Fitting a nanobody to interleukin-21

This site on interleukin-21, an immune cytokine taken here from a cyprinoid fish, poses a mixed chemical problem. Leucine, valine, methionine and tyrosine side chains lie among lysines and acidic residues, on a surface made partly of helices and partly of loops. A binder has to cover the greasy parts while leaving nearby charges and backbone groups with either a partner or access to water. All the structures and effects on binding described here are a model's predictions, and none has been measured.

The target sequence is: MKASVCFAFAVVCWFAAQAEESPKYLFLKKVMNELDRINNGLETNKSITLNSPTINDLEDCCVKSALNCFQSKVLYLPVVDSKLKTLQKIIQKELLKIVNRVPNCKPKELEKAQCKQCDSYKEVDSQTFVKNLKTLLQKMYAS

The starting nanobody is: QVQLVESGGGLVQPGRSLRLSCAASGYISTFLDIAWYRQAPGKQRELVASIFGRRSTNYADSVKGRFTISRDNGKNTVYLQMNSLKPEDTAVYYCNVPLLDYWGQGTQVTVSS

Predicted structure:
Amino acid sequence: MKASVCFAFAVVCWFAAQAEESPKYLFLKKVMNELDRINNGLETNKSITLNSPTINDLEDCCVKSALNCFQSKVLYLPVVDSKLKTLQKIIQKELLKIVNRVPNCKPKELEKAQCKQCDSYKEVDSQTFVKNLKTLLQKMYAS
Amino acid sequence: QVQLVESGGGLVQPGRSLRLSCAASGYISTFLDIAWYRQAPGKQRELVASIFGRRSTNYADSVKGRFTISRDNGKNTVYLQMNSLKPEDTAVYYCNVPLLDYWGQGTQVTVSS
């Protein structure tokens, strides 16, 4: 009864049949969309560089520290207006929530991973910084 | 988004083994943790085992040494090997992606003589 009648009574069945887009998944997607808005509003006439984790060679035990590094640097992106500066602050808080949900590896495994400190990552331009952050978040989707 | 389907449950005698599988409909990145929970009748759902990345595993004390969680890097599948099963392991077992709050439908495991 639930499956065959769900679309006709969408409100009642939506909750029972729908589980594909959880609130936590939607939260990550929202942050991705917000980063697109930041990227479209970057000042391009200034050579600002920021430490940026590289994602292709990132150890899984270093995901948390890498995301924390992005979170600590996101406010330094040079955006064109005050609405985007406000959005940067929102994104920083949202990234902290995501950082707190990433699991810690056990201490022994974390030591073996030898995660870089934030200031040891290569400095990149603003567009590359946003691209790298988006790439990390995309890998945290189940794609 | 990813959907999760558990399989491999059943009725077994104490001391025997079962292997549960959690098949995902899409790729599960090593940047995600995957966990097995269980819920016995009248009890709260409890964490059994989790794996983050390729090798970072955690276990509830009640299953440590008997259960092993693993993932197949070339497949979208996570396994729970359950050895030396006891009647107190009787429960519905769920797999879950905690970061994204995705849950499977569950598979029943019953350990009795």
């Amino acid at each position: 009864m639930k499956a065959s009648v769900c679309f006709a009574f969408a409100v009642v069945c939506w909750f029972a049949a729908q589980a594909e887009e959880s609130p936590k998944y939607l939260f990550l997607k929202k942050v991705m969309n917000e980063l697109d808005r930041i990227n479209n509003g970057l000042e391009t006439n200034k050579s600002i560089t920021l430490n940026s984790p590289t994602i292709n060679d990132l150890e899984d035990c270093c995901v948390k520290s890498a995301l924390n590094c992005f979170q600590s640097k996101v406010l330094y992106l040079p955006v064109v207006d005050s609405k985007l500066k406000t959005l940067q602050k929102i994104i920083q808080k949202e990234l902290l929530k995501i950082v707190n949900r990433v699991p810690n590896c056990k201490p022994k495994e974390l030591e073996k991973a030898q995660c870089k400190q934030c200031d040891s990552y290569k400095e990149v331009d603003s567009q590359t910084f946003v691209k790298n952050l988006k790439t990390l978040l995309q890998k945290m989707y189940a794609s | 988004q990813v959907q999760l389907v558990e399989s491999g449950g059943g009725l077994v005698q104490p001391g025997r083994s079962l292997r549960l599988s959690c098949a995902a409909s899409g790729y599960i990145s090593t940047f995600l943790d995957i966990a097995w929970y269980r819920q016995a009748p009248g009890k709260q759902r409890e964490l059994v085992a989790s794996i983050f990345g390729r090798r970072s595993t955690n276990y509830a004390d009640s299953v440590k040494g008997r259960f092993t969680i693993s993932r197949d890097n070339g497949k979208n599948t996570v396994y729970l090997q359950m050895n030396s099963l006891k009647p107190e392991d009787t429960a519905v077992y769920y797999c879950n992606v905690p970061l994204l709050d995705y849950w499977g439908q569950g598979t029943q495991v019953t350990v009795s003589s």

Residues are numbered sequentially along each chain, without an antibody numbering scheme. At the outset, the binder's CDR1 runs along the target's C-terminal end, with F31 against target L58, D60, V63, L136 and K139. CDR2 faces target D60 and the stretch from P103 to E109, while CDR3 reaches target S22, K24, Y25, R101 and M140 to A142. Each design is compared with the parent sequence, meaning the best one found up to that point.

The first design swaps D to E at position 33, in CDR1, and computed binding goes down sharply. D33 rests against target P103, and glutamate keeps its charge while reaching one methylene farther. The model cannot place this variant reliably, so there are no new contacts to explain why so modest a change costs so much.

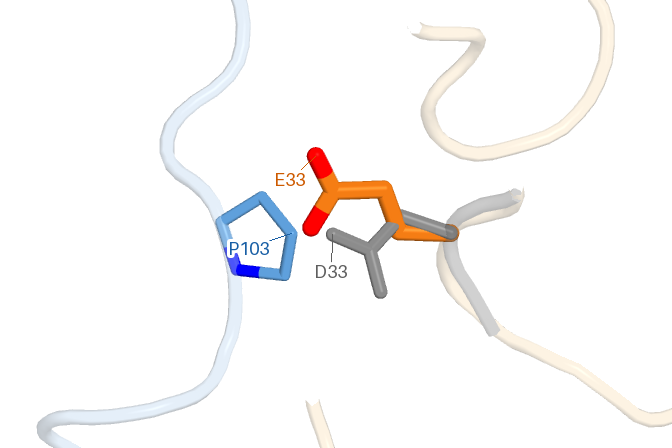
D to E at position 33 near target P103, with the variant overlaid on the parent's pose; the old side chain is gray, the new one orange and target residues blue. Only one of the repeated predictions is pictured each time, with dashes for its possible hydrogen bonds; the text goes by what most predictions agree on, which may be fewer bonds.

With R to Y at position 54, in CDR2, predicted binding is reduced. The backbone of R54 hydrogen bonds to target D60, whereas tyrosine only grazes that residue, and the binder's Q1 also loses its bond to the backbone of target E20. A neutral ring is probably a poorer neighbor for the carboxylate than a flexible, positive side chain.

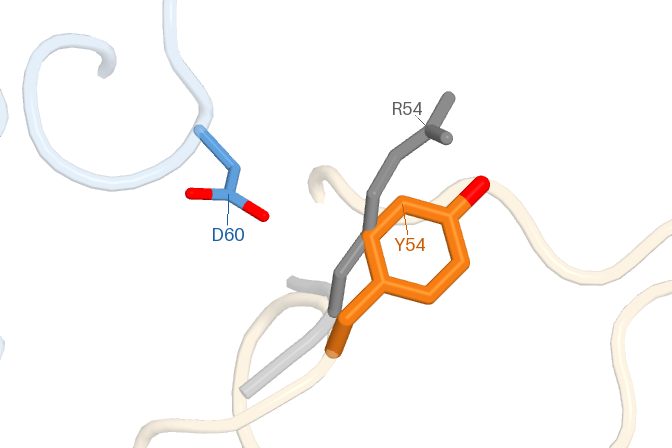
R to Y at position 54, beside target D60.

Two CDR1 swaps come together next, S to G at position 29 and T to V at position 30, and computed binding goes up. S29 had bonded to the backbone of target K139, and T30 only brushed target D60. Now G29 makes a backbone-to-backbone hydrogen bond with target Y141, V30 and F31 make such bonds with K139, and V30 also leans against that lysine. The binder's Y27 and L32 gain contact with Y141, though a few contacts lapse, including that of L32 with target A142. Glycine's flexibility and valine's nonpolar branch may together let the loop settle along the target backbone, but neither swap can be credited alone. Both enter the parent sequence.

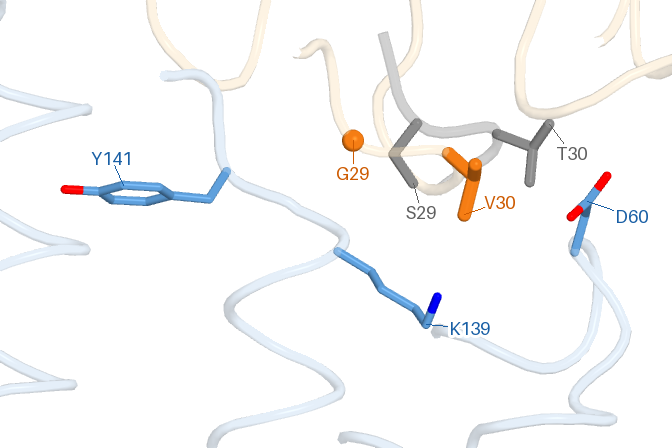
S to G at position 29 and T to V at position 30, with target D60, K139 and Y141.

Changing D to W at position 101, in CDR3, brings a large drop in predicted binding. D101 lies against target K24, a reasonable place for a small acidic group. Tryptophan removes the charge and adds a great deal of bulk. Either could be responsible, since the model finds no dependable arrangement for the complex.

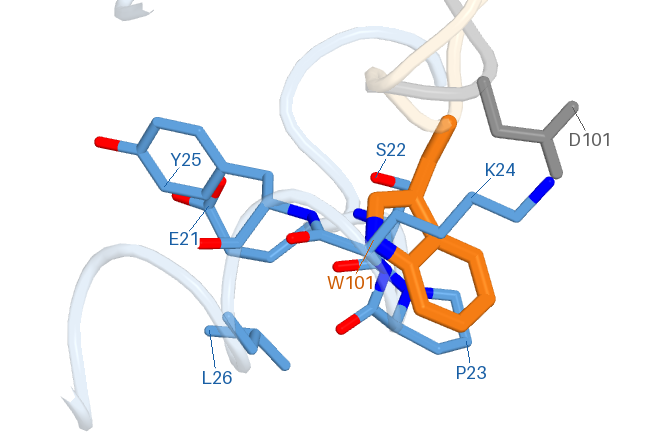
D to W at position 101, overlaid on the parent's pose, with target residues E21 through L26.

One residue along, Y to I at position 102 improves predicted binding greatly. The tyrosine touched target S22, Y25 and A142, while isoleucine keeps only Y25. The binder's Q1, however, now lies against Y25 as well and hydrogen bonds to the backbone of S22. The smaller side chain plausibly leaves room for the nanobody's N-terminus to settle in, although its Y27 loses contact with target Y141. I102 is carried forward.

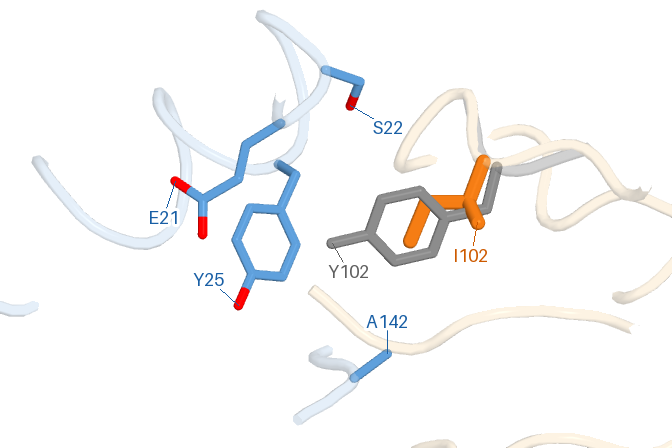
Y to I at position 102, with target E21, S22, Y25 and A142.

The swap of D to E at position 33 is then made on this new parent sequence, and computed binding goes up. Glutamate rests on target P103 just as aspartate did, and the binder's F52 gains contact with target V102. That small difference hardly explains the reversal from the first design. The changes at 29, 30 and 102 may have produced a fit that accommodates the longer side chain, so the value of a swap can depend on its background. E33 is kept.

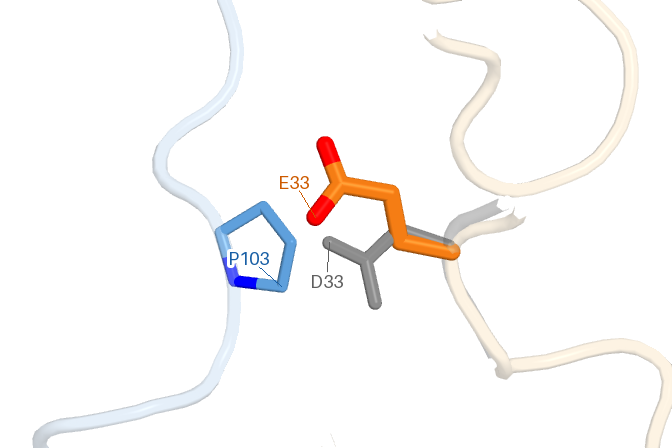
D to E at position 33, beside target P103.

Pairing L to A at position 32 with L to F at position 100 reduces predicted binding severely. L32 covered target M140 and Y141, which alanine can hardly reach. F100 retains the backbone bond to target S22 and the contacts with Y25, L28 and Y141, but trades A142 for K24. The binder's I102 comes off Y25, while F31 picks up M140. Lost hydrophobic cover at 32 and crowding at 100 are both plausible causes, and this design cannot separate them.

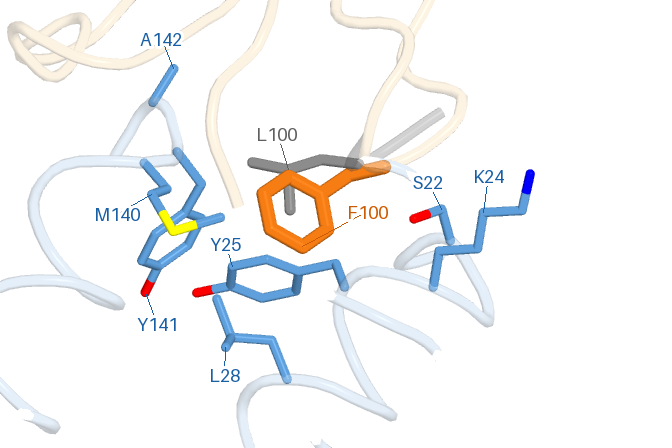
L to F at position 100, among target S22, K24, Y25, L28, M140, Y141 and A142.

Going back from I to Y at position 102 sends computed binding down steeply. The ring regains target S22 alongside Y25, but the binder's Q1 leaves Y25, picking up a bond to the backbone of target Q18, and L100 loses target L28 and Y141. This agrees with the earlier swap in the opposite direction: tyrosine touches more of the target itself, yet seems to keep its neighbors from seating well.

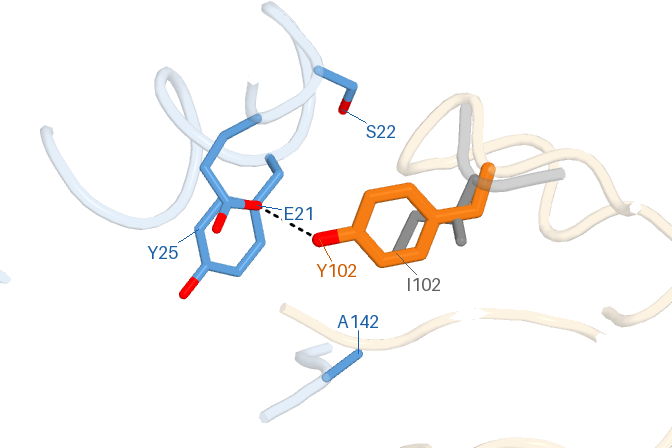
I to Y at position 102, with target E21, S22, Y25 and A142.

For V to Y at position 30, predicted binding is reduced. Valine lay against target K139 and bonded to its backbone, whereas tyrosine makes only a glancing contact with target D60. The backbone bonds from the binder's G29 and F31 disappear too, and new contacts at L32 and S56 do not compensate. The loop's pairing with the target apparently depends on the side chain at 30, and glycine at 29 is not enough to hold it.

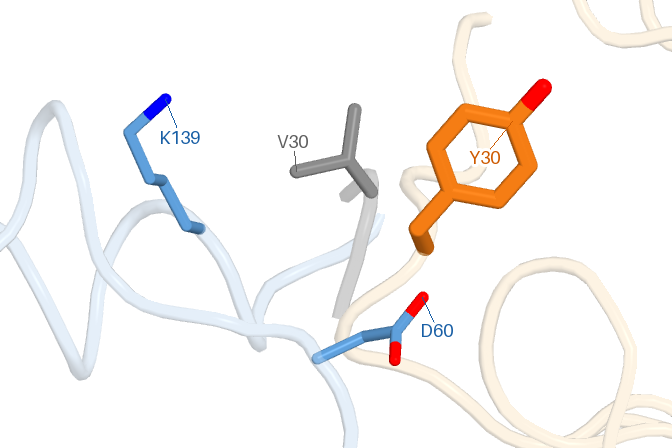
V to Y at position 30, with target D60 and K139.

Computed binding falls a long way with L to R at position 32. The leucine sits on target M140 and Y141, and the arginine variant yields no trustworthy model of the complex. The likely difficulty is a long, charged side chain on a nonpolar patch, with the positive target K139 close by.

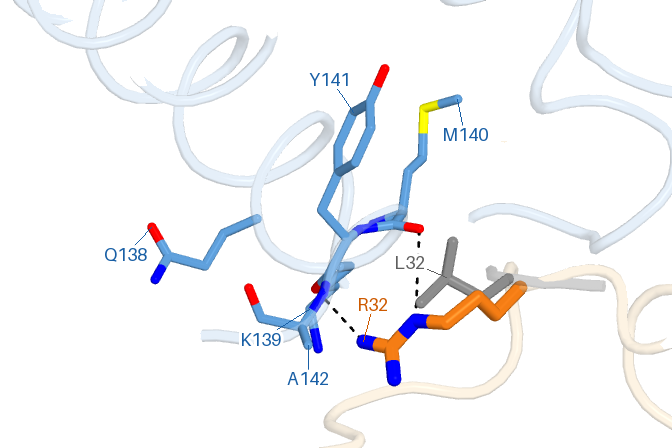
L to R at position 32, with target residues Q138 through A142.

The swap of R to P at position 54 lowers predicted binding. In this parent sequence, R54 makes a salt bridge with target D60 as well as its backbone hydrogen bond. Proline still touches D60, but has neither a charge nor a backbone NH to offer. The binder's F52 also loses target V63 and V102, and I102 loses Y25. Taken with the tyrosine result, this suggests that D60 is best met by a polar, preferably positive, partner.

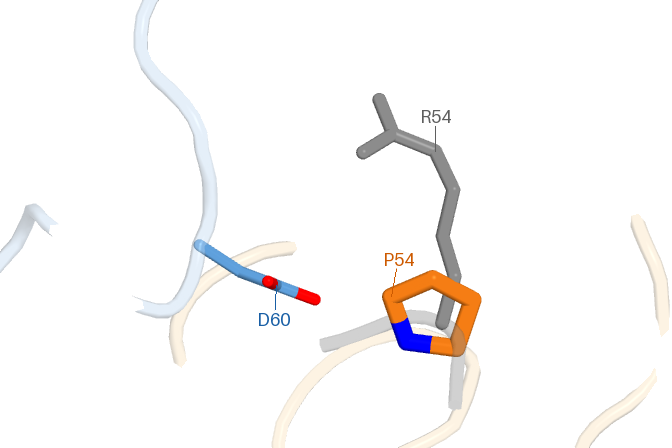
R to P at position 54, beside target D60.

Further along CDR2, S to M at position 56 is combined with N to T at position 58, and computed binding goes down. Methionine spreads over target D60, C61, P103 and C105 but gives up the serine's hydrogen bond to target E109. N58 was only just in reach of target K106, and threonine makes no lasting contact. The binder's T57 loses its backbone bond to K106, and F52 leaves C105. The added nonpolar contact seems not to repay the lost bonds, though the blame cannot be assigned to one swap.

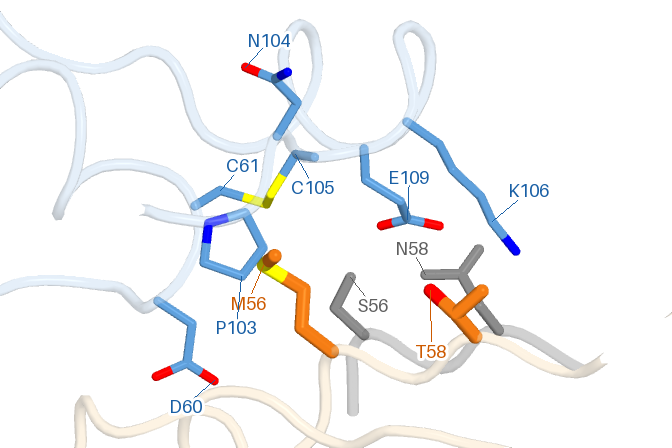
S to M at position 56 and N to T at position 58, with target D60, C61, P103 through K106, and E109.

With F to R at position 31, predicted binding is greatly reduced. The phenylalanine nestles among target L58, V63, L136 and K139, bridging segments far apart in sequence. No reliable placement emerges for the arginine variant, presumably because a charged group is costly to bury in so hydrophobic a spot.

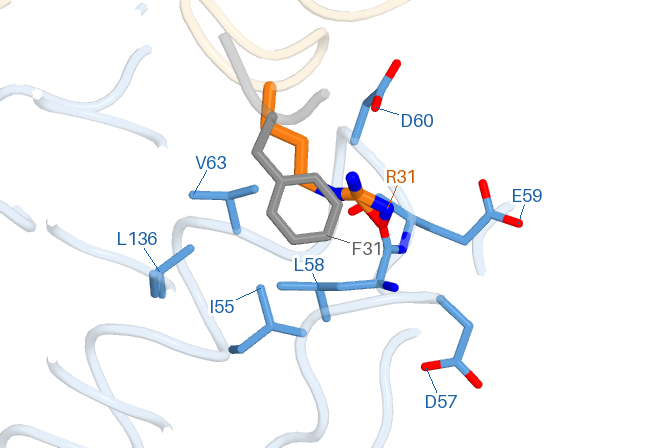
F to R at position 31, with target I55, D57 through D60, V63 and L136.

Swapping Y to L at position 27 together with G to K at position 53 makes computed binding drop heavily. Y27 pairs through its backbone with target S143, and G53 sits at the fringe of target D60. The model cannot settle on how this variant docks. Lysine may not fit where the CDR2 turn had a glycine, but the leucine cannot be ruled out.

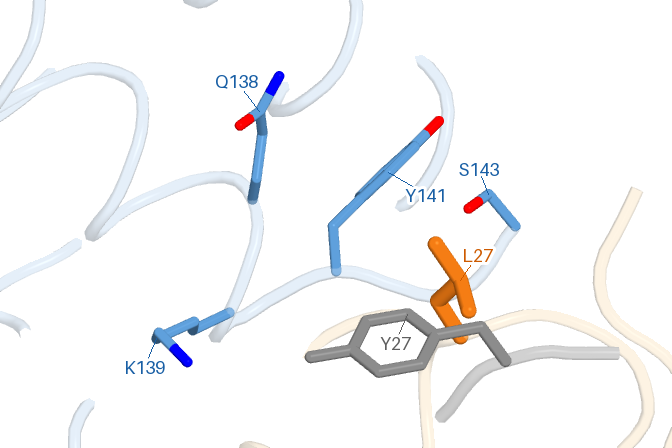
Y to L at position 27, overlaid on the parent's pose, with target Q138, K139, Y141 and S143.

Under Y to R at position 27, predicted binding is essentially unchanged. Arginine keeps the same backbone-to-backbone bond with target S143, which suggests that the main chain does the work here. That tolerance casts some suspicion on K53 in the preceding design, although leucine at 27 is never tested alone. The parent sequence retains Y27.

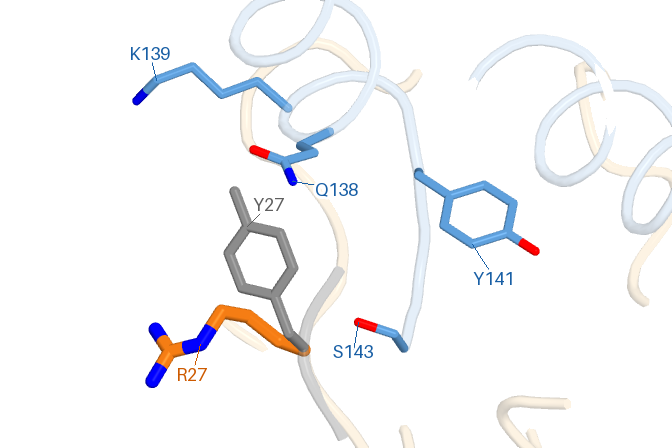
Y to R at position 27, with target Q138, K139, Y141 and S143.

The best design overall carries S to G at position 29, T to V at position 30, D to E at position 33 and Y to I at position 102. Its predicted binding is far better than that of the starting nanobody, and the model is confident of its interface.

Its sequence is: QVQLVESGGGLVQPGRSLRLSCAASGYIGVFLEIAWYRQAPGKQRELVASIFGRRSTNYADSVKGRFTISRDNGKNTVYLQMNSLKPEDTAVYYCNVPLLDIWGQGTQVTVSS

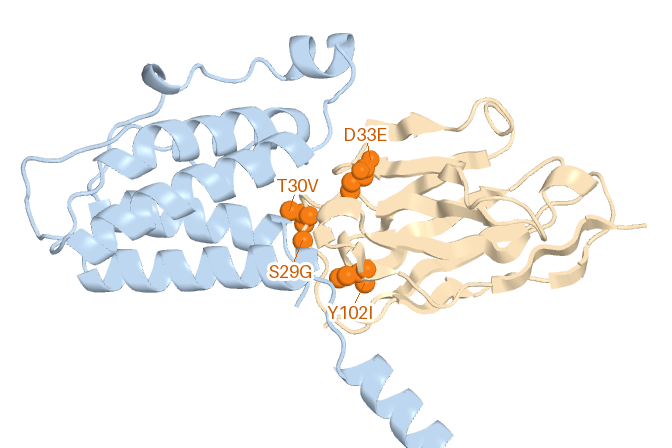
The whole final complex, with the target pale blue, the binder pale orange and the side chains that differ from the start as orange spheres.

For this target, the predictions favor a CDR1 that pairs backbone to backbone with target K139, Y141 and S143, supported by the binder's G29 and V30, with some side-chain freedom at 27. They favor hydrophobic residues at 31 and 32, with phenylalanine against target L58, V63 and L136 and leucine on M140 and Y141. Glutamate at 33 is preferred only in the improved background. In CDR2, the favored design keeps F52 against target V102, P103 and C105, arginine at 54 facing D60, and serine at 56 bonding to E109. In CDR3 it keeps L100 by target Y25, L28 and Y141, aspartate at 101 beside K24, and isoleucine at 102 against Y25. The predictions argue against arginine at 31 or 32, large aromatic rings at 30, 101 or 102, and giving up CDR2's polar bonds for nonpolar contact.